Nanobody variants against the co-chaperone DjlA N-terminal domain-containing protein

Target sequence: MSDTPSLTAQDALVALMIAVSASDENIRTSELVKISNMVNHLPVFAEYGDNLSGISSTVFDLLEQEDGLDALFGLIREALPERLYETAYALACDVAAADGNVTEGEGRMLEEIRYELKVDRLHAAAIERGARARHLTL

Starting nanobody, numbered sequentially along the chain: QWQLVESGGGLVQAGGSLRLSCTASGFTVSRILMGWYRQTAGNEREWVAFIFDSGSARYADSVKGRFTISRDNAKNTVYLQMNSLKPEDTAVYYCAAFDLSPNGYTHWGQGTPVTVSS

Backbone model:
Amino acid sequence: MSDTPSLTAQDALVALMIAVSASDENIRTSELVKISNMVNHLPVFAEYGDNLSGISSTVFDLLEQEDGLDALFGLIREALPERLYETAYALACDVAAADGNVTEGEGRMLEEIRYELKVDRLHAAAIERGARARHLTL
Amino acid sequence: QWQLVESGGGLVQAGGSLRLSCTASGFTVSRILMGWYRQTAGNEREWVAFIFDSGSARYADSVKGRFTISRDNAKNTVYLQMNSLKPEDTAVYYCAAFDLSPNGYTHWGQGTPVTVSS
């Protein structure tokens, strides 16, 4: 009957990060390594079970479907408290910035995330700026 | 320590087939996200396929329907079956294992060259 997956808040954050990586036709290893490091080191992922592979498979399956992006955001909004929407946007920006270049596909996905999670334009600009600053090289 | 050894590359005519193998030591392939990437000179490595610990597989659009990733857990080996090969498939193919533990890294094999002649 209904088989809608139930996500935890942590699963929703992972799903969003994978969606940014999957928005490109070429999945770069720098983005996968960044997502793994974030899951292993950030306080928002404390006590997170090892579900990275399962969430990745689910996101890839959804994004191949016609209405999959809308379904993904529906799942994310159900699972993620609004107080963490800016955290979600910040993580997405960090994934996109991981190798120093944000692709057109990643840029479009970030715009969609900002819109769907109702992130304030000034806050989004500050978050994007911070992510870029953290990923500059000498 | 984790090691990956690729084999099975070579020269093949367009329309032909090859099977690449990646034999692992130091870890169990069925517990790890495994993948194949390929690289041409002057370019970054391009994703080809993943096999997840669940056994589920994903492919780049350029190889869907032609390539199949699989594994043999008894031999601790991941395969890439490449059919209907095209000259644009010419590259060095690398096996990857994603160590997602704290301080983990992507582990690479040495690469196996594949040349597809027209």

All structures and outcomes are computed rather than measured, with each effect inferred by comparing predicted interfaces.

1. D53N and R58N replace two charged side chains in the nanobody's CDR2 with neutral amides. The starting design, which is the current lead, has no reliable placement on the target, so neither residue has known partners. The pair is predicted to be damaging. The variant's placement is also uncertain, and the two effects cannot be separated.

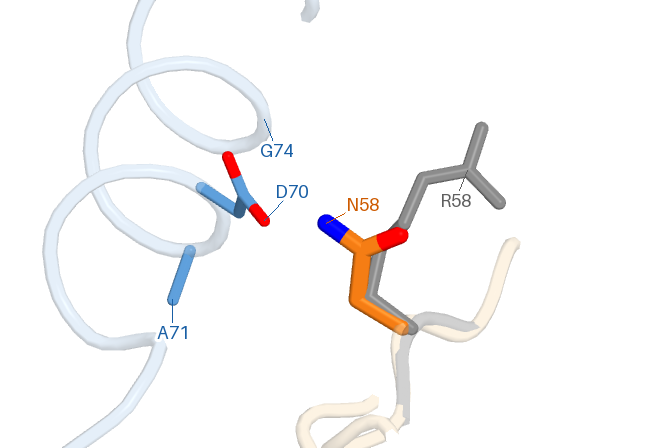
R58N near target D70, A71 and G74, with the old binder laid onto the new pose and the old side chain gray, the new one orange and target residues blue. The close-ups each come from a single predicted structure, whose polar contacts are dashed; the text follows the consensus of the predictions, so the two can differ.

2. L33I changes the branching of a CDR1 side chain whose contacts are unknown. The substitution is predicted to be tolerated, but brings no gain and is not kept. No dependable interface emerges, and the similar size and hydrophobicity of the two residues may explain the lack of change.

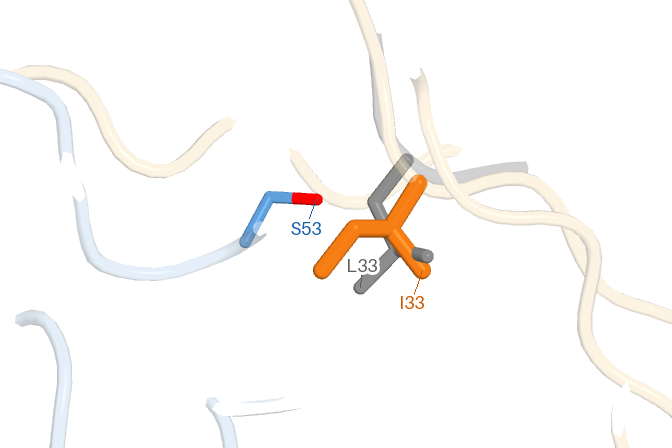
L33I beside target S53.

3. L100R puts a long, charged side chain in place of a CDR3 leucine with no assignable partners. This is predicted to be damaging. The position may prefer a hydrophobic residue, though the complex remains too uncertain to show why.

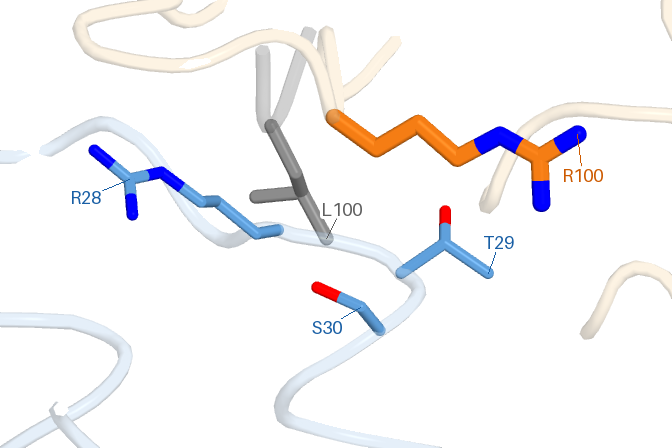
L100R near target R28, T29 and S30, with the old binder laid onto the new pose.

4. R58L makes the CDR2 arginine hydrophobic, again without known contacts. The predicted effect is damaging. The nanobody still has no settled position, so the loss of a useful polar group is only a possible cause.

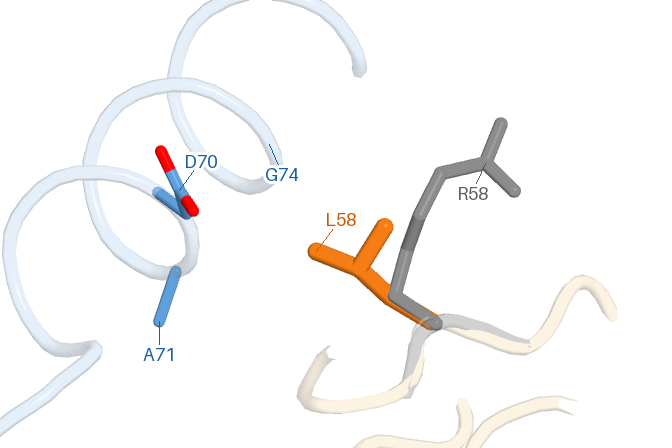
R58L near target D70, A71 and G74, with the old binder laid onto the new pose.

5. D53L exchanges the CDR2 aspartate, whose partners are undefined, for a nonpolar residue of similar shape. It is predicted to be damaging. A leucine side chain cannot form hydrogen bonds, but there are no trustworthy contacts to confirm that explanation.

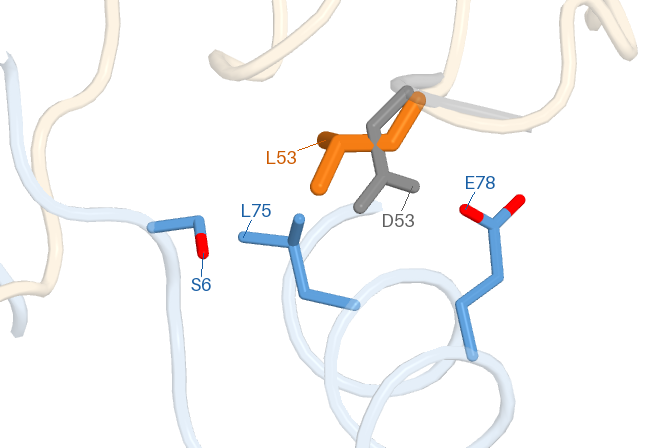
D53L near target S6, L75 and E78, with the old binder laid onto the new pose.

6. F50L and F52I replace two CDR2 rings, neither reliably placed, with smaller aliphatic groups. Together they are predicted to be damaging, and the starting design remains the current lead. Reduced packing surface could be responsible, although the interface is still unresolved.

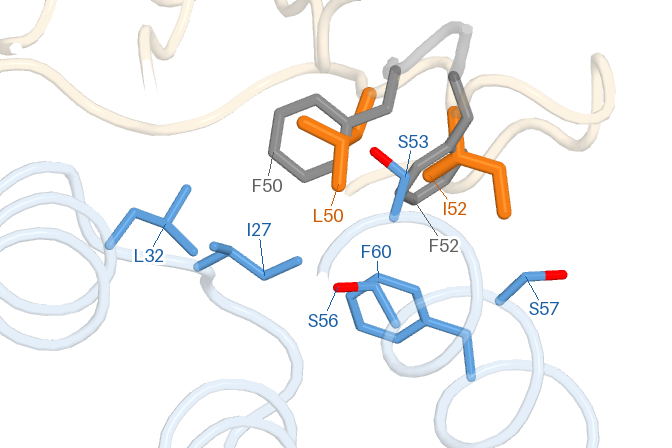
F50L and F52I with target I27, L32, S53, S56, S57 and F60.

7. S101G removes the side chain of a CDR3 serine with no established contacts. The substitution is predicted to be advantageous, and this variant becomes the current lead. The nanobody now adopts a well-defined position, with the G101 backbone hydrogen bonding to S36 and N40 on a target helix. Glycine's small size and flexibility probably let the main chain approach these polar residues.

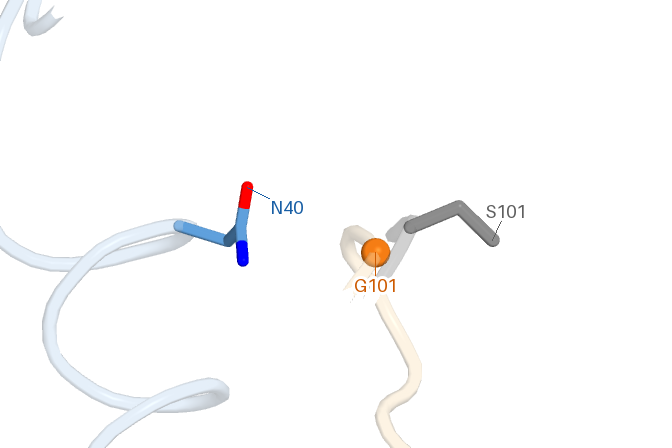
S101G beside target N40.

8. N103Q and G104Y enlarge two neighbors in CDR3. In the current lead, N103 grazes target N37, while G104 makes light contact with target V33, S36 and N37. The combination is predicted to be damaging. The defined placement is lost, perhaps because tyrosine crowds the helix, though the glutamine may also contribute.

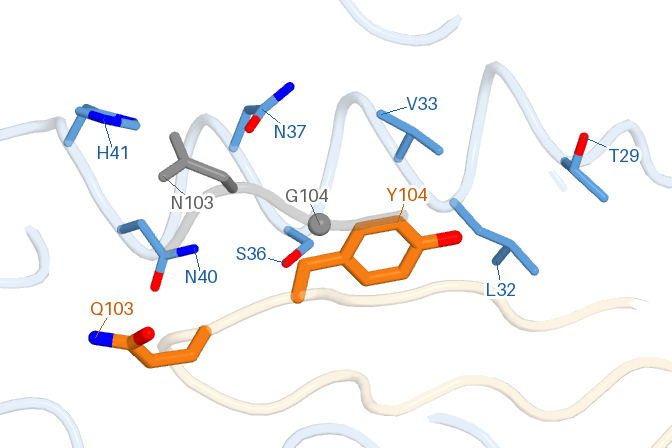
N103Q and G104Y with target T29, L32, V33, S36, N37, N40 and H41.

9. R58N, now made alone, shortens the CDR2 residue that lies against target F60 and E64 and forms a salt bridge with the latter. The change is predicted to be severely damaging. The nanobody can no longer be placed reliably, plausibly because asparagine offers neither the reach to E64 nor enough surface to cover F60.

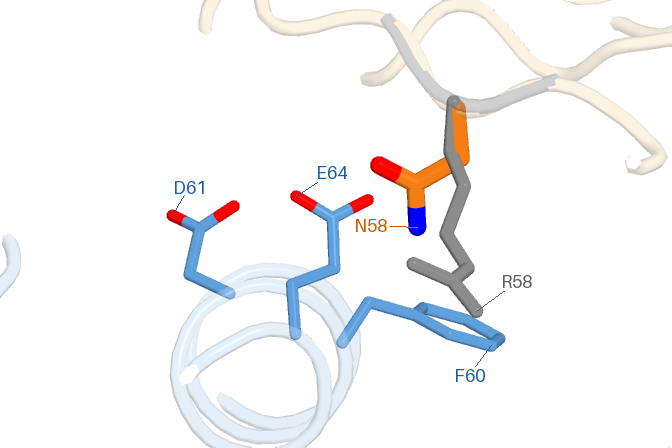
R58N with target F60, D61 and E64, the variant laid onto the earlier design's pose.

10. F98I puts a branched aliphatic side chain in CDR3, where phenylalanine rests on target T29 and L32. Predicted to be advantageous, it joins S101G in the current lead. I98 keeps both contacts, and nanobody L100 now also packs against target L32. The smaller residue likely lets the loop fit more closely around this patch.

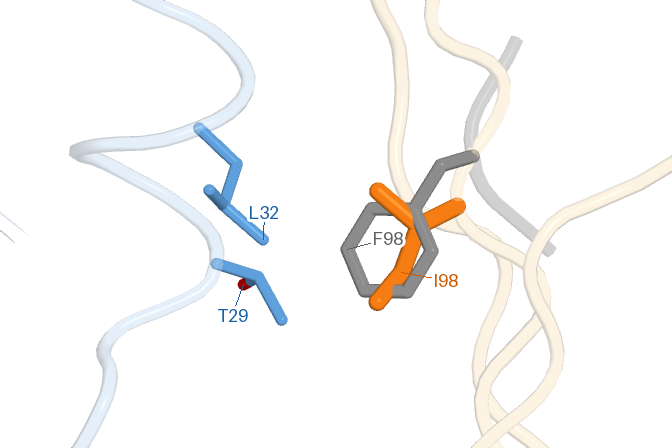
F98I with target T29 and L32.

11. Y105I replaces a CDR3 tyrosine that only brushes target V33. The substitution is predicted to be tolerated, with no clear change, and is not carried forward. Isoleucine makes the same marginal contact, suggesting that this side chain contributes little to the interface.

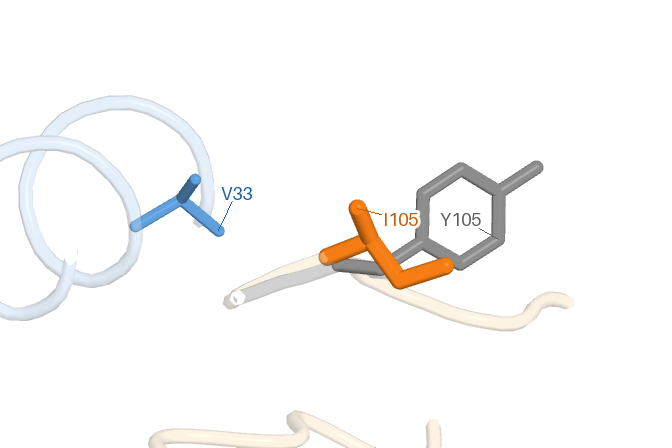
Y105I beside target V33.

12. R58H introduces an imidazole ring into CDR2. In the current lead, the arginine lies across target F60, D61 and E64, its salt bridge now made with D61. Histidine is predicted to be advantageous and is kept. It packs against the same three residues and hydrogen bonds to both carboxylates. Nanobody S54 and S56 gain hydrogen bonds to target S57 and D61, respectively, while nanobody K64 loses a salt bridge to target E64. A compact polar ring seems to let CDR2 settle against the helix, outweighing the lost charge pairs.

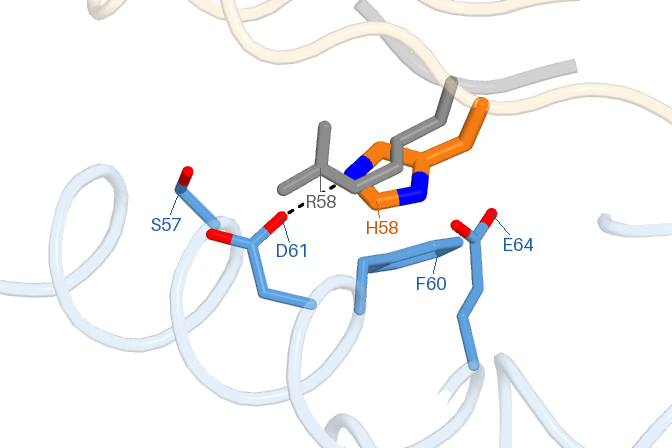
R58H with target S57, F60, D61 and E64.

13. P102N and G104P together shift a proline along CDR3. Beforehand, P102 just reaches target N40, and G104 skims target V33 and S36. The pair is predicted to be advantageous, and both enter the current lead. P104 packs against target V33, S36 and N37, and the N102 backbone hydrogen bonds to target N40. Nanobody G101 regains its backbone bond to N40, which had lapsed, and L100 adds packing on target S36. The relocated proline may shape the loop to suit the helix, but neither substitution can be credited alone.

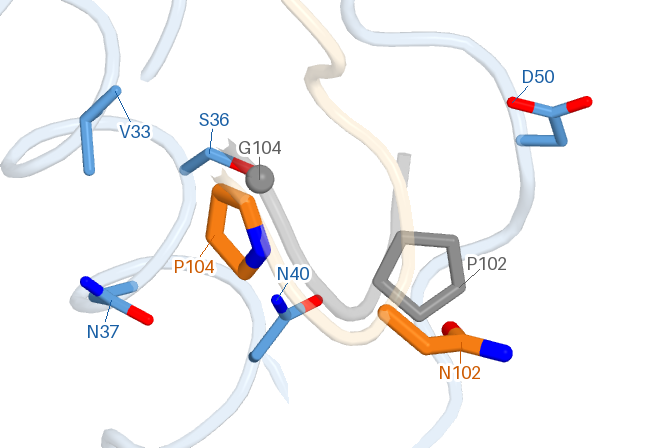
P102N and G104P with target V33, S36, N37, N40 and D50.

14. F50I shrinks the CDR2 side chain that spans target I27, L32 and F60. The predicted effect is neutral, so the substitution is tolerated but not adopted. Isoleucine retains only the F60 contact, which suggests that the other two are dispensable at this position.

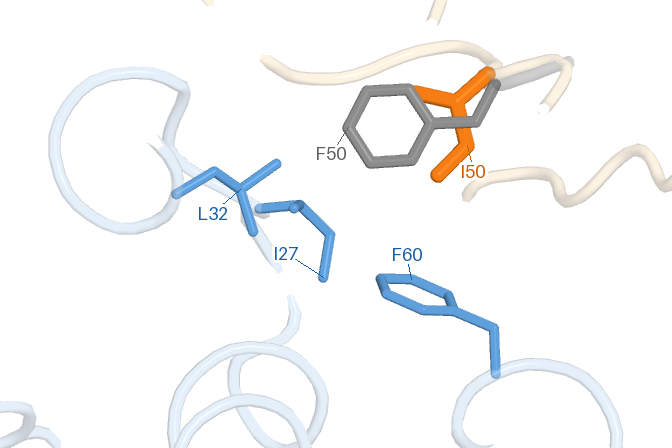
F50I with target I27, L32 and F60.

15. H58E substitutes glutamate for the CDR2 histidine that rests on target F60 and hydrogen bonds to target D61 and E64. This variant is predicted to be severely damaging. No reliable placement survives, most likely because the new carboxylate is repelled by the two acidic target residues.

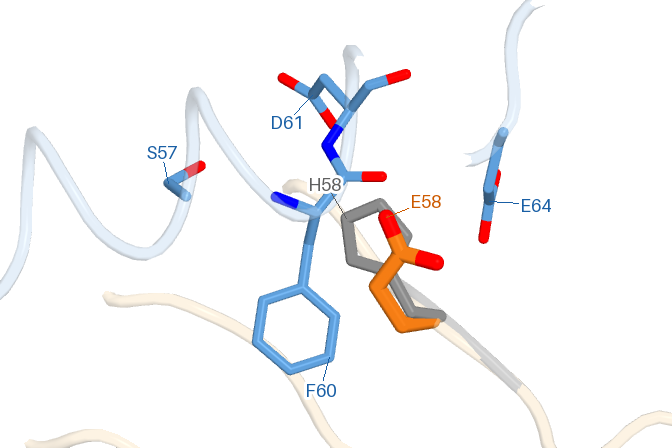
H58E with target S57, F60, D61 and E64, the variant laid onto the earlier design's pose.

16. F50W and D53S alter CDR2, where F50 contacts target I27, L32 and F60, and D53 hydrogen bonds to target S53. In combination they are predicted to be highly damaging. Tryptophan keeps all three contacts, but the serine only grazes target S53. Elsewhere, nanobody E44 loses its hydrogen bond to target N26, and I98 its packing on target L32. The larger ring may displace its neighbors, the missing aspartate bond may matter, or both.

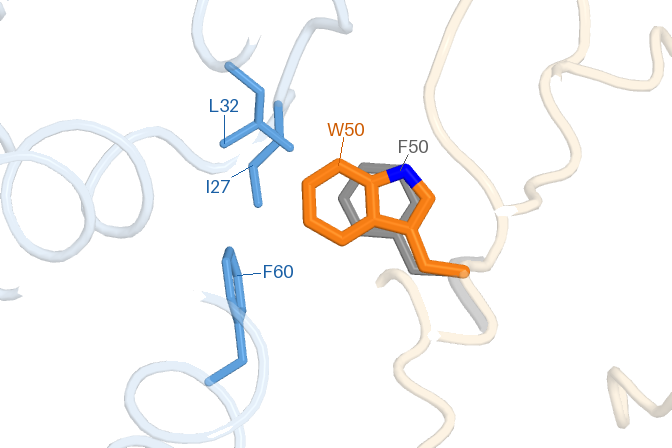
F50W with target I27, L32 and F60.

17. F50Y adds a hydroxyl to the same CDR2 ring, which sits among target I27, L32 and F60. The addition is predicted to be damaging. Tyrosine keeps L32 and F60 but loses I27, nanobody W47 gains packing on F60, and nanobody S54 loses its bond to target S57. Since F50I gives up I27 without penalty, a likelier cause is that the hydroxyl fits poorly in this hydrophobic patch and shifts CDR2.

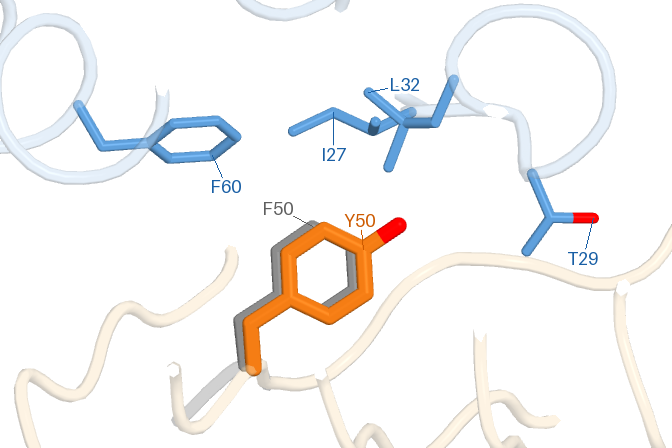
F50Y with target I27, T29, L32 and F60.

The best design overall is variant 13, carrying R58H, F98I, S101G, P102N and G104P. It is predicted to be far better than the start, and its interface is modelled with confidence.

Final sequence: QWQLVESGGGLVQAGGSLRLSCTASGFTVSRILMGWYRQTAGNEREWVAFIFDSGSAHYADSVKGRFTISRDNAKNTVYLQMNSLKPEDTAVYYCAAIDLGNNPYTHWGQGTPVTVSS

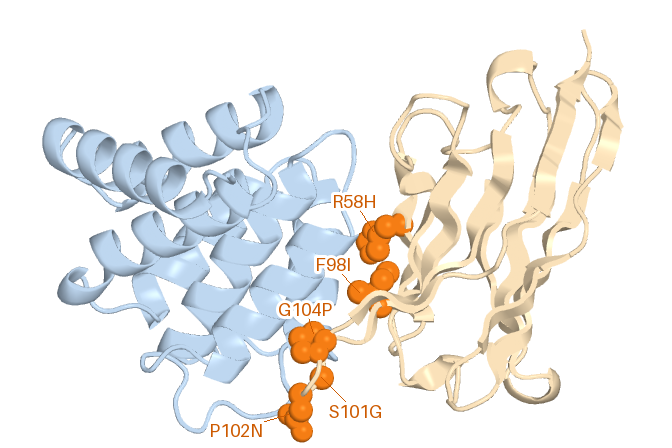
The final complex, with the target pale blue, the nanobody pale orange and side chains that differ from the start as orange spheres.

The predictions favor a binder whose CDR3 lies close along the target helix from T29 to N40. Isoleucine is preferred to phenylalanine at nanobody position 98, beside target T29 and L32, while L100 covers target L32, S36 and L52. Glycine at 101 and the N102 and P104 pair supply backbone hydrogen bonds and compact packing. Position 105 accepts either tyrosine or isoleucine.

In CDR2, the predictions favor a nonpolar phenylalanine or isoleucine at 50, which shares target F60 with nanobody F52. Histidine is the best residue tried at 58, where it combines packing with hydrogen bonds to target D61 and E64. Nanobody D53, S54 and S56 add bonds to target S53, S57 and D61. Framework residues Y37, E44, R45, W47 and W108, together with CDR3 T106, engage target N26 to T29, although no variant tests them.

The clearest things to avoid, by these predictions, are glutamate or asparagine at nanobody position 58 and tyrosine at 50. Leucine at 53 or 58 and arginine at 100 are also disfavored, though tested only in the poorly placed starting design. F50L with F52I, F50W with D53S, and N103Q with G104Y are disfavored as pairs, with the share of each substitution unknown.